Researcher: The target is a DNA helicase from the plant order Lamiales. Where does the nanobody sit on it?

Modeller: Mainly along the N-terminal strands and the loop between them, reaching onto nearby helices. The complexes are computed models, so every contact and binding outcome is a prediction rather than a measurement.

Researcher: I number each chain sequentially, without an antibody numbering scheme.

Target: MKTKIRKYEVAVNSHELYGVFVDDEEIETLVTCYPTSVNDWINNTEALNECRLHRLIVGLDVEWRPTFKANSIQPLATLQLCVGKSCLIFQIIHAKRIPSQLKKFLGDPDYTFVGVGIENDVRKLRNDYGLKVADTRDLRSWAAKELDRKELGRSSLKVLAGEVLGEDLAKPTNITLSSWDNRSLTKAQVSYACLDAYFSFEIGRQLSAWY

Starting nanobody: EVQLVESGGGLVQAGGSLRLFCAASGFTFSSYNRAWLRQAPGKRREWVADIDPDGDTFYADSVKDRFTISRDNAKNTVSLQMNSLKPEDTAIYFCARQFPLLFFTPRGPEELFAYWGQGTQVTVSS

Predicted structure:
Amino acid sequence: MKTKIRKYEVAVNSHELYGVFVDDEEIETLVTCYPTSVNDWINNTEALNECRLHRLIVGLDVEWRPTFKANSIQPLATLQLCVGKSCLIFQIIHAKRIPSQLKKFLGDPDYTFVGVGIENDVRKLRNDYGLKVADTRDLRSWAAKELDRKELGRSSLKVLAGEVLGEDLAKPTNITLSSWDNRSLTKAQVSYACLDAYFSFEIGRQLSAWY
Amino acid sequence: EVQLVESGGGLVQAGGSLRLFCAASGFTFSSYNRAWLRQAPGKRREWVADIDPDGDTFYADSVKDRFTISRDNAKNTVSLQMNSLKPEDTAIYFCARQFPLLFFTPRGPEELFAYWGQGTQVTVSS
């Protein structure tokens, strides 16, 4: 698997635009802490997926500053949402308010949010920001059931990407354990966050083909 | 006013090398994605290479491993080192900057970059 990242110039200061490439396929990635840009991403995503909103699959992932000290709680720093080749990286820790369209989007019972260990992510979203996610599916248990492979129930996103997609997803420790609460994310952080949400989406999409 | 001036073109034998230069004024050089495009006779304009403010580079398959784009932010210049030149590299070469976006990119790399100069001719003889 070959990856590249391109940063696009934008006419506004409310967000950044990146192309995250996987084998020459572009994932259009928006990075923002501004509620209006989050609402714009959601509105555009729903418009582009109008014909499948009744059963939309959404890749969901989160990041926060790691701590190694007991009883030290770090709030969620970023929330990633991916539908198809479109990814949002919302720096929620720096947002002035929670976008109204985000509440509606996460709370829509027609949308299925997918990820590895997604129950912990959803709990953190509720605890840190009061956000509720109406319908979720953990990719581990879903893959284990759909593929009749019980061992996948405890697997990582990297393992699932290999088994379901045939892709080798890199998980470098220096990025995993990086400062996700910085105001500016590096290209490496943007690529990592995008790819985790995208592979969550793509695995979920592949598994949903059994319906 | 934004100005981009290309130079360094000329006639060269196949297998030879050239280095193109682009001088820029009228904008903050270090904040823009910069590109080289080319147009061969009777053909559409083709994206060749681009470089972002951080120095990350992208190349068309037809020039990968032969051409190298680089930038010097202190001098407001972008250059294109062209090695192992082939007759099919014959074209007018244009220096461009990215067209600023409001939202996502709707098109391929040829449409992302604006032309600001007259171009410089590169002719590769067999």
């Amino acid at each position: 698997m070959k990856t590249k990242i391109r940063k696009y110039e934008v006419a506004v200061n409310s967000h950044e635009l990146y192309g995250v490439f996987v084998d020459d396929e572009e994932i259009e990635t928006l990075v923002t802490c501004y509620p209006t840009s989050v609402n714009d991403w959601i509105n555009n995503t729903e418009a582009l997926n109008e014909c499948r909103l009744h059963r939309l699959i959404v890749g969901l992932d989160v990041e926060w500053r790691p701590t190694f000290k007991a009883n030290s709680i770090q709030p969620l720093a970023t929330l990633q949402l991916c539908v198809g080749k479109s990814c949002l990286i919302f720096q929620i820790i720096h947002a002035k308010r929670i976008p109204s369209q985000l509440k509606k989007f996460l709370g829509d019972p027609d949308y299925t949010f997918v990820g590895v260990g997604i129950e912990n992510d959803v709990r953190k979203l509720r605890n840190d920001y009061g956000l509720k996610v109406a319908d979720t599916r953990d990719l581990r248990s879903w893959a284990a059931k759909e593929l009749d492979r019980k061992e996948l129930g405890r697997s990582s996103l990297k393992v699932l990407a290999g088994e379901v997609l045939g892709e080798d997803l890199a998980k470098p420790t220096n990025i995993t354990l990086s400062s996700w609460d910085n105001r500016s994310l590096t290209k490496a952080q943007v690529s990592y966050a995008c790819l985790d949400a995208y592979f969550s989406f793509e695995i979920g999409r592949q598994l949903s083909a059994w319906y | 006013e934004v100005q981009l001036v290309e130079s360094g073109g000329g006639l060269v034998q196949a297998g030879g090398s050239l280095r193109l230069f682009c001088a820029a004024s009228g904008f903050t050089f270090s904040s823009y994605n910069r590109a080289w495009l080319r147009q061969a006779p009777g053909k559409r304009r083709e994206w060749v290479a681009d470089i972002d403010p951080d120095g990350d580079t992208f190349y068309a398959d037809s020039v990968k491993d032969r051409f190298t784009i680089s930038r010097d932010n202190a001098k407001n210049t972008v250059s294109l080192q062209m090695n192992s030149l082939k007759p099919e590299d014959t074209a007018i070469y244009f220096c461009a900057r990215q067209f600023p976006l409001l939202f996502f990119t709707p098109r391929g790399p040829e449409e992302l970059f604006a032309y600001w100069g007259q171009g410089t001719q590169v002719t590769v003889s067999s």

What does Gln98→His in CDR3 do?

Modeller: It is expected to hurt. Gln98 rests against target Tyr8 and Glu9 and hydrogen-bonds to the Glu9 backbone. The variant has no reliable pose, but a rigid ring probably cannot reproduce that bond.

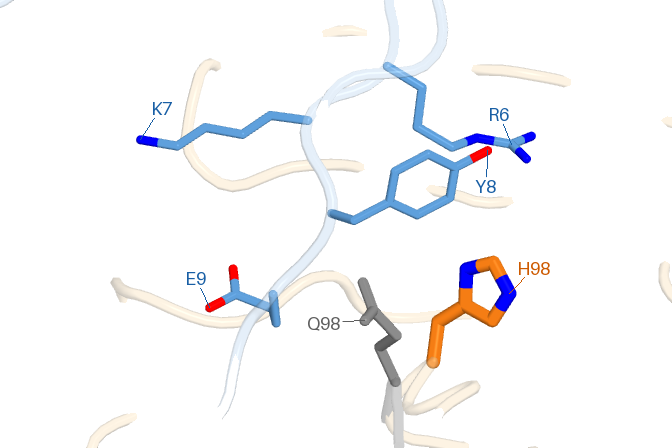
Gln98→His overlaid on the earlier pose, with the old side chain gray, the new one orange and target Arg6, Lys7, Tyr8 and Glu9 blue. Each close-up shows one of several predicted models, with close polar atoms joined by dashes; the description keeps to bonds found in a majority of the models.

Researcher: And Phe58→Gly in CDR2?

Modeller: Predicted affinity decreases. The ring covers target Lys4, Ile5 and Arg6. Glycine has no side chain to cover that strand, which may be why the binder's placement becomes uncertain.

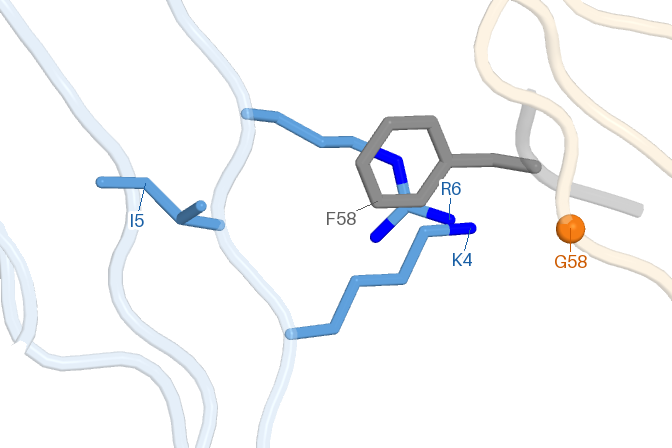
Phe58→Gly beside target Lys4, Ile5 and Arg6.

Researcher: Leu101→Lys in CDR3?

Modeller: That variant is less likely to bind, by the model. Leu101 nestles against target Tyr8 and Leu17 while its backbone pairs with those of Glu9 and Ala11. No clear pose emerges with lysine, whose charge presumably suits this hydrophobic patch poorly.

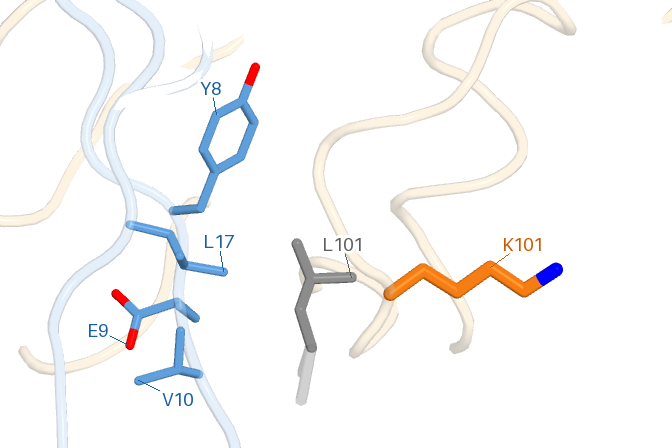
Leu101→Lys overlaid on the earlier pose, near target Tyr8, Glu9, Val10 and Leu17.

Researcher: Next door, Leu102→Ile?

Modeller: The modelled interface improves, and this becomes the incumbent. Isoleucine gives up leucine's contact with target Ala11 but keeps the backbone hydrogen bond to target His15, while binder Pro100 gains contact with target Val10. Branching nearer the backbone may seat the loop better.

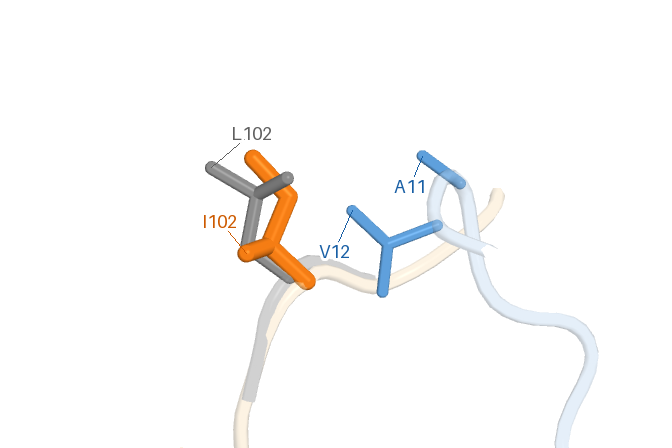
Leu102→Ile with target Ala11 and Val12.

Researcher: With Ile102 in place, what about Leu112→Val, later in CDR3?

Modeller: It is predicted to be deleterious. Leu112 only grazes target Tyr8, yet the valine variant cannot be placed with confidence. So light a contact explains little, though leucine may also support the loop.

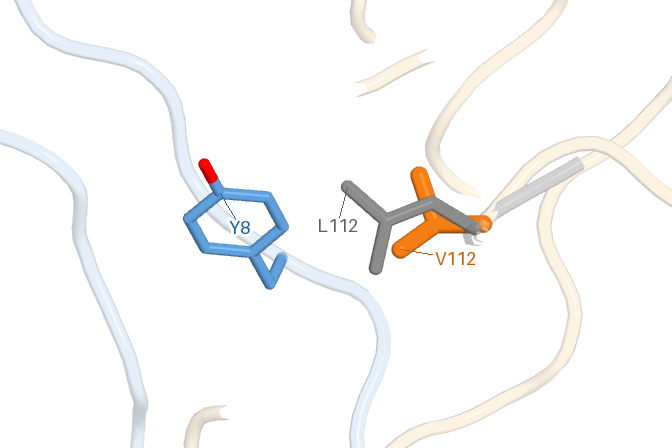
Leu112→Val beside target Tyr8.

Researcher: Phe103→Pro, in the same loop?

Modeller: Predicted affinity decreases sharply. Phe103 lies against target Leu30 on a strand and Asn44 on a helix. Proline removes the aromatic surface and constrains the backbone, and either could account for the lack of a dependable pose.

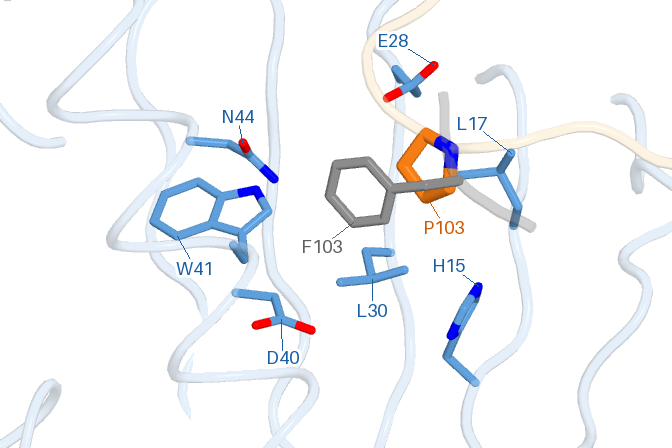
Phe103→Pro among target residues including Leu30, Asp40, Trp41 and Asn44.

Researcher: Back in CDR2, Asp54→Gly?

Modeller: The modelled interface deteriorates badly. Asp54 forms a salt bridge with target Lys187, which glycine cannot do, and the pose becomes uncertain. The neighbouring binder aspartates apparently do not compensate.

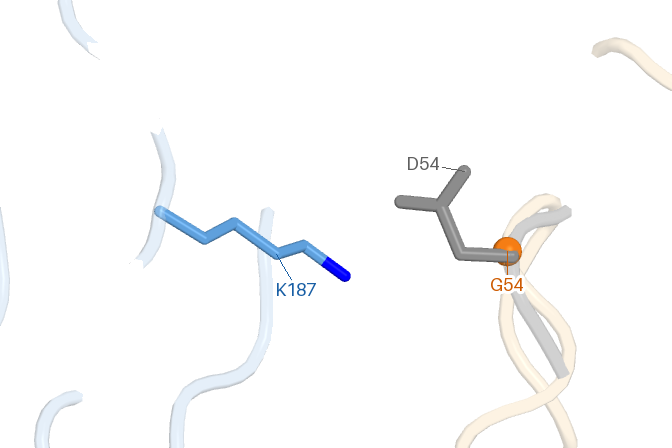
Asp54→Gly overlaid on the earlier pose, with target Lys187.

Researcher: How does Asp56→Asn fare?

Modeller: It is expected to hurt. Asp56 also pairs with target Lys187. Asparagine is similar in size but uncharged, and it yields no trustworthy pose, suggesting that the charge itself matters.

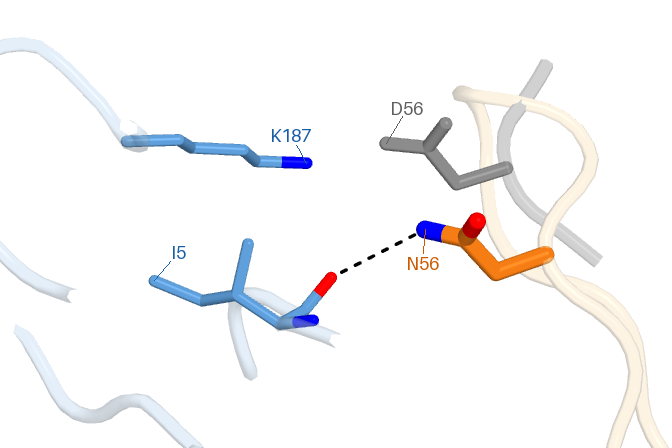
Asp56→Asn near target Ile5 and Lys187.

Researcher: And Gln98→His again, now alongside Ile102?

Modeller: By the model, it is far less likely to bind than the incumbent. Glutamine still touches target Tyr8 and Glu9 and bonds to the Glu9 backbone, and histidine again leaves the placement unresolved. The flexible amide seems to matter in both backgrounds.

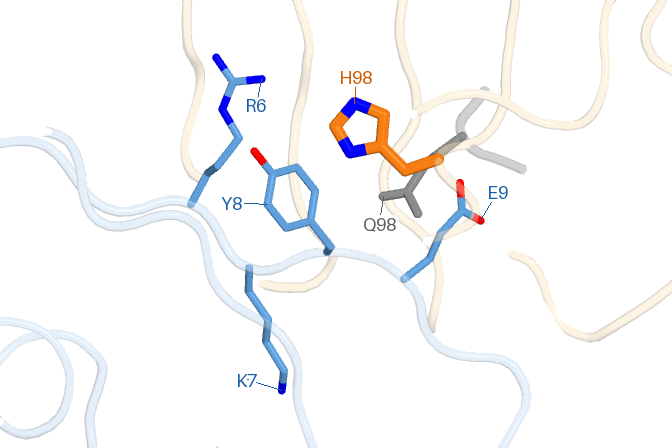
Gln98→His with target Arg6, Lys7, Tyr8 and Glu9.

Researcher: What about Ser31→Asn in CDR1?

Modeller: It is predicted to be neutral, so Ser31 stays. Either side chain merely brushes target Glu9. Binder Pro100 loses its contact with target Val10 at no evident cost, which cautions against crediting that contact for Ile102's benefit.

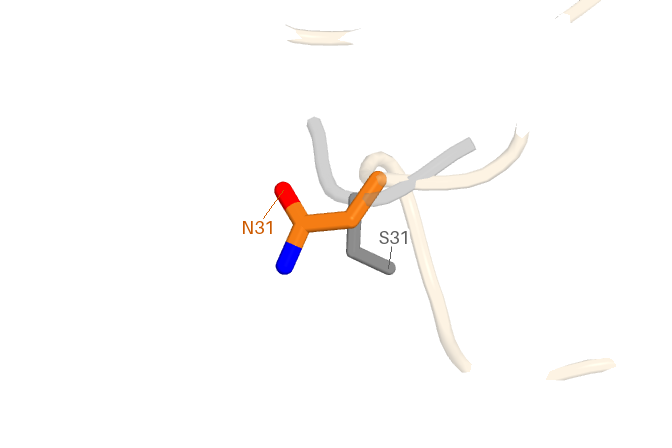
Ser31→Asn, with no target residue near enough to draw.

Researcher: Phe58→Met?

Modeller: Predicted affinity is about unchanged, and the incumbent keeps Phe58. Here the ring meets target Lys4, Arg6 and Phe21, whereas methionine retains only Phe21. Binder Phe103 also trades target Asn44 for His15. A flexible hydrophobic chain appears to be an adequate substitute.

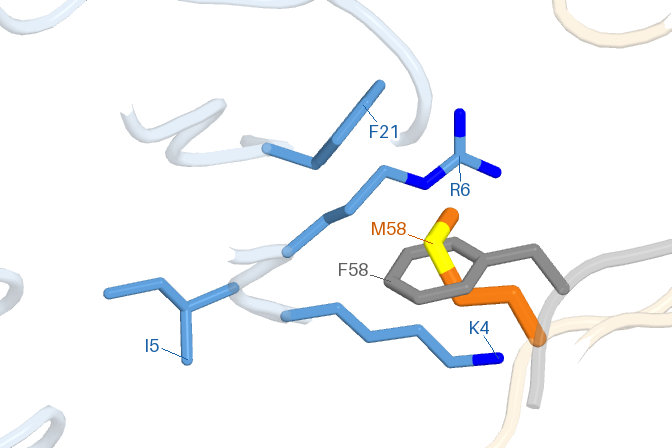
Phe58→Met beside target Lys4, Ile5, Arg6 and Phe21.

Researcher: Asp50→Gly, at the start of CDR2?

Modeller: That is predicted to be strongly deleterious. It removes the salt bridge to target Arg6, and no convincing pose remains. Lost charge pairing is the likely cause, although glycine could also loosen the backbone.

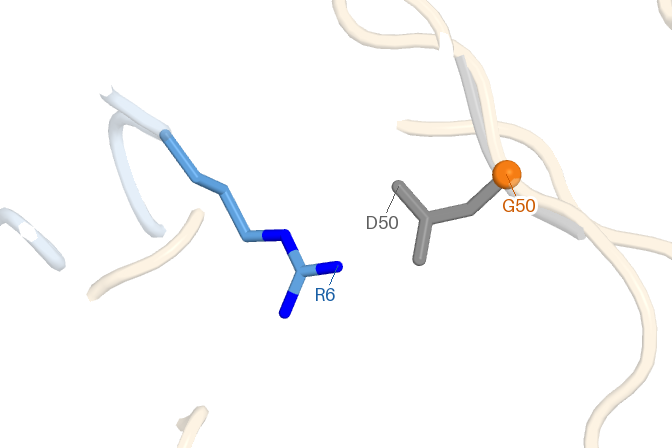
Asp50→Gly overlaid on the earlier pose, with target Arg6.

Researcher: Leu101→Pro?

Modeller: The modelled interface deteriorates severely, leaving no settled arrangement. Proline lacks the amide hydrogen that leucine can offer when pairing with the target backbone at Glu9 and Ala11, and it has less reach toward Tyr8 and Leu17. Together with lysine's result, this suggests that both backbone and side chain count.

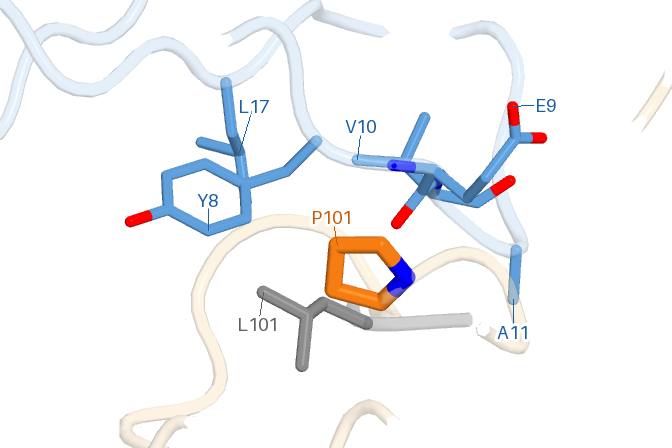
Leu101→Pro overlaid on the earlier pose, near target Tyr8, Glu9, Val10, Ala11 and Leu17.

Researcher: Leu112→Trp?

Modeller: It is expected to hurt a great deal. Leucine's light touch on target Tyr8 gives way to an uncertain pose. Since the smaller valine also loses, I infer a space that fits leucine's size and shape.

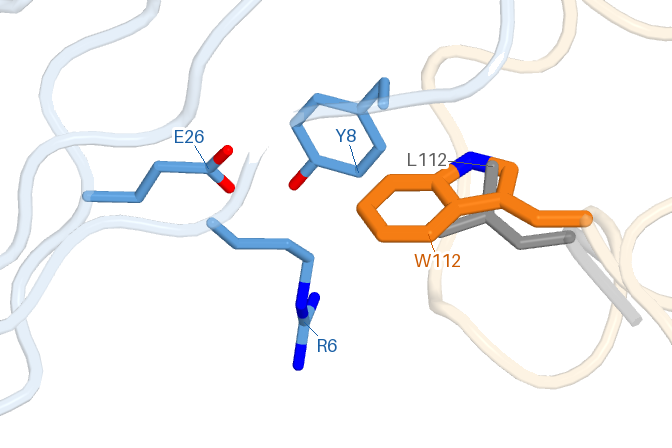
Leu112→Trp overlaid on the earlier pose, near target Arg6, Tyr8 and Glu26.

Researcher: Phe103→Arg?

Modeller: Binding becomes much less likely, by the model. Phenylalanine's contacts with target Leu30 and Asn44 have no reliable replacement, even with target Glu28 and Asp40 nearby to attract arginine. As with proline, losing the hydrophobic ring may be the problem.

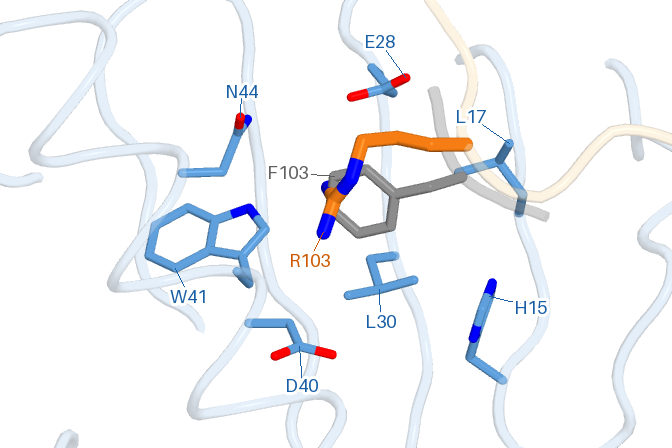
Phe103→Arg among target residues including Glu28, Leu30, Asp40 and Asn44.

Researcher: Pro53→Ser in CDR2?

Modeller: Predicted affinity increases, so Ser53 joins Ile102 in the incumbent. Neither proline nor serine touches the target consistently, so contacts do not explain this. Serine might let the flanking aspartates settle better around target Lys187.

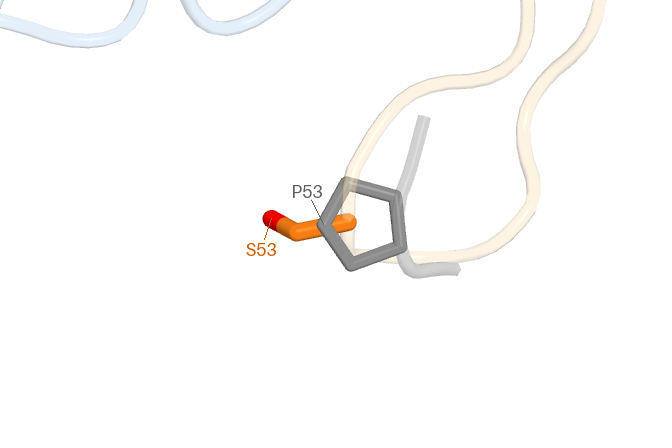
Pro53→Ser, with no target residue within drawing range.

Researcher: On that background, Phe58→Leu?

Modeller: It is predicted to be highly deleterious. The ring's fit against target Lys4, Arg6 and Phe21 gives way to an ill-defined complex. Hydrophobicity alone seems insufficient: branched leucine may fail to lie where a flat ring or pliable methionine can, though the backgrounds differ.

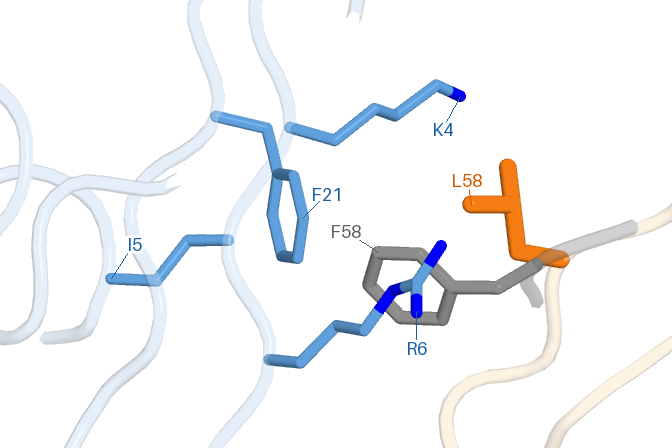
Phe58→Leu beside target Lys4, Ile5, Arg6 and Phe21.

Researcher: Tyr32→Ser in CDR1?

Modeller: The modelled interface improves greatly, making this the incumbent. Tyrosine presses against target Glu9, while serine only skims it, and binder Arg97 gains a salt bridge to that glutamate. Removing the bulky ring plausibly lets the charges meet.

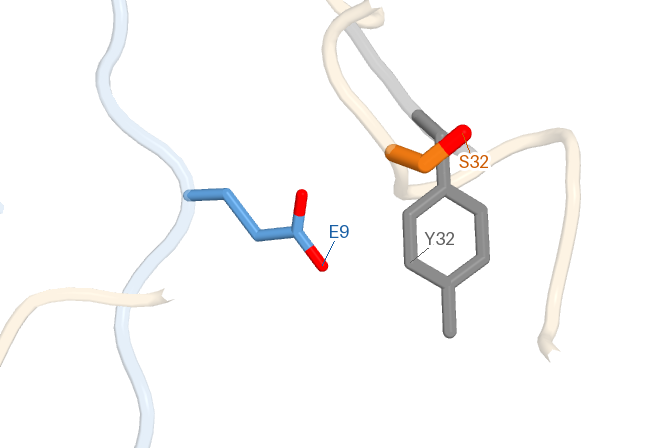
Tyr32→Ser with target Glu9.

Researcher: Which design is best overall?

Modeller: The one carrying Tyr32→Ser/Pro53→Ser/Leu102→Ile. By the model it is far more likely to bind than the start, although confidence in its interface is moderate.

Final nanobody: EVQLVESGGGLVQAGGSLRLFCAASGFTFSSSNRAWLRQAPGKRREWVADIDSDGDTFYADSVKDRFTISRDNAKNTVSLQMNSLKPEDTAIYFCARQFPLIFFTPRGPEELFAYWGQGTQVTVSS

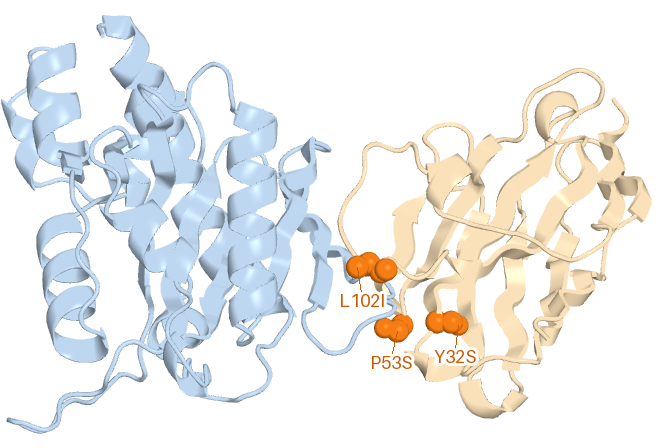
The final complex, with the target pale blue, the binder pale orange and side chains that differ from the start as orange spheres.

Researcher: So what does this target want from a binder?

Modeller: The predictions favor an acidic CDR2, with Asp50 facing target Arg6 and with Asp52, Asp54 and Asp56 around target Lys187. Beside them, binder position 58 suits phenylalanine and tolerates methionine, but not glycine or leucine.

In CDR3, they favor Gln98 and Leu101 hydrogen-bonding to the target backbone around Glu9, isoleucine at 102, Phe103 against target Leu30 and the adjacent helix, and leucine at 112. Phe104 also covers target Tyr8 and Leu17, though no variant tests it. Serine is preferred at binder positions 32 and 53, the former apparently leaving room for Arg97 to reach target Glu9.

They argue against removing the CDR2 charges, replacing Gln98 with histidine, putting proline or a positive charge at 101 or 103, and shrinking or enlarging Leu112.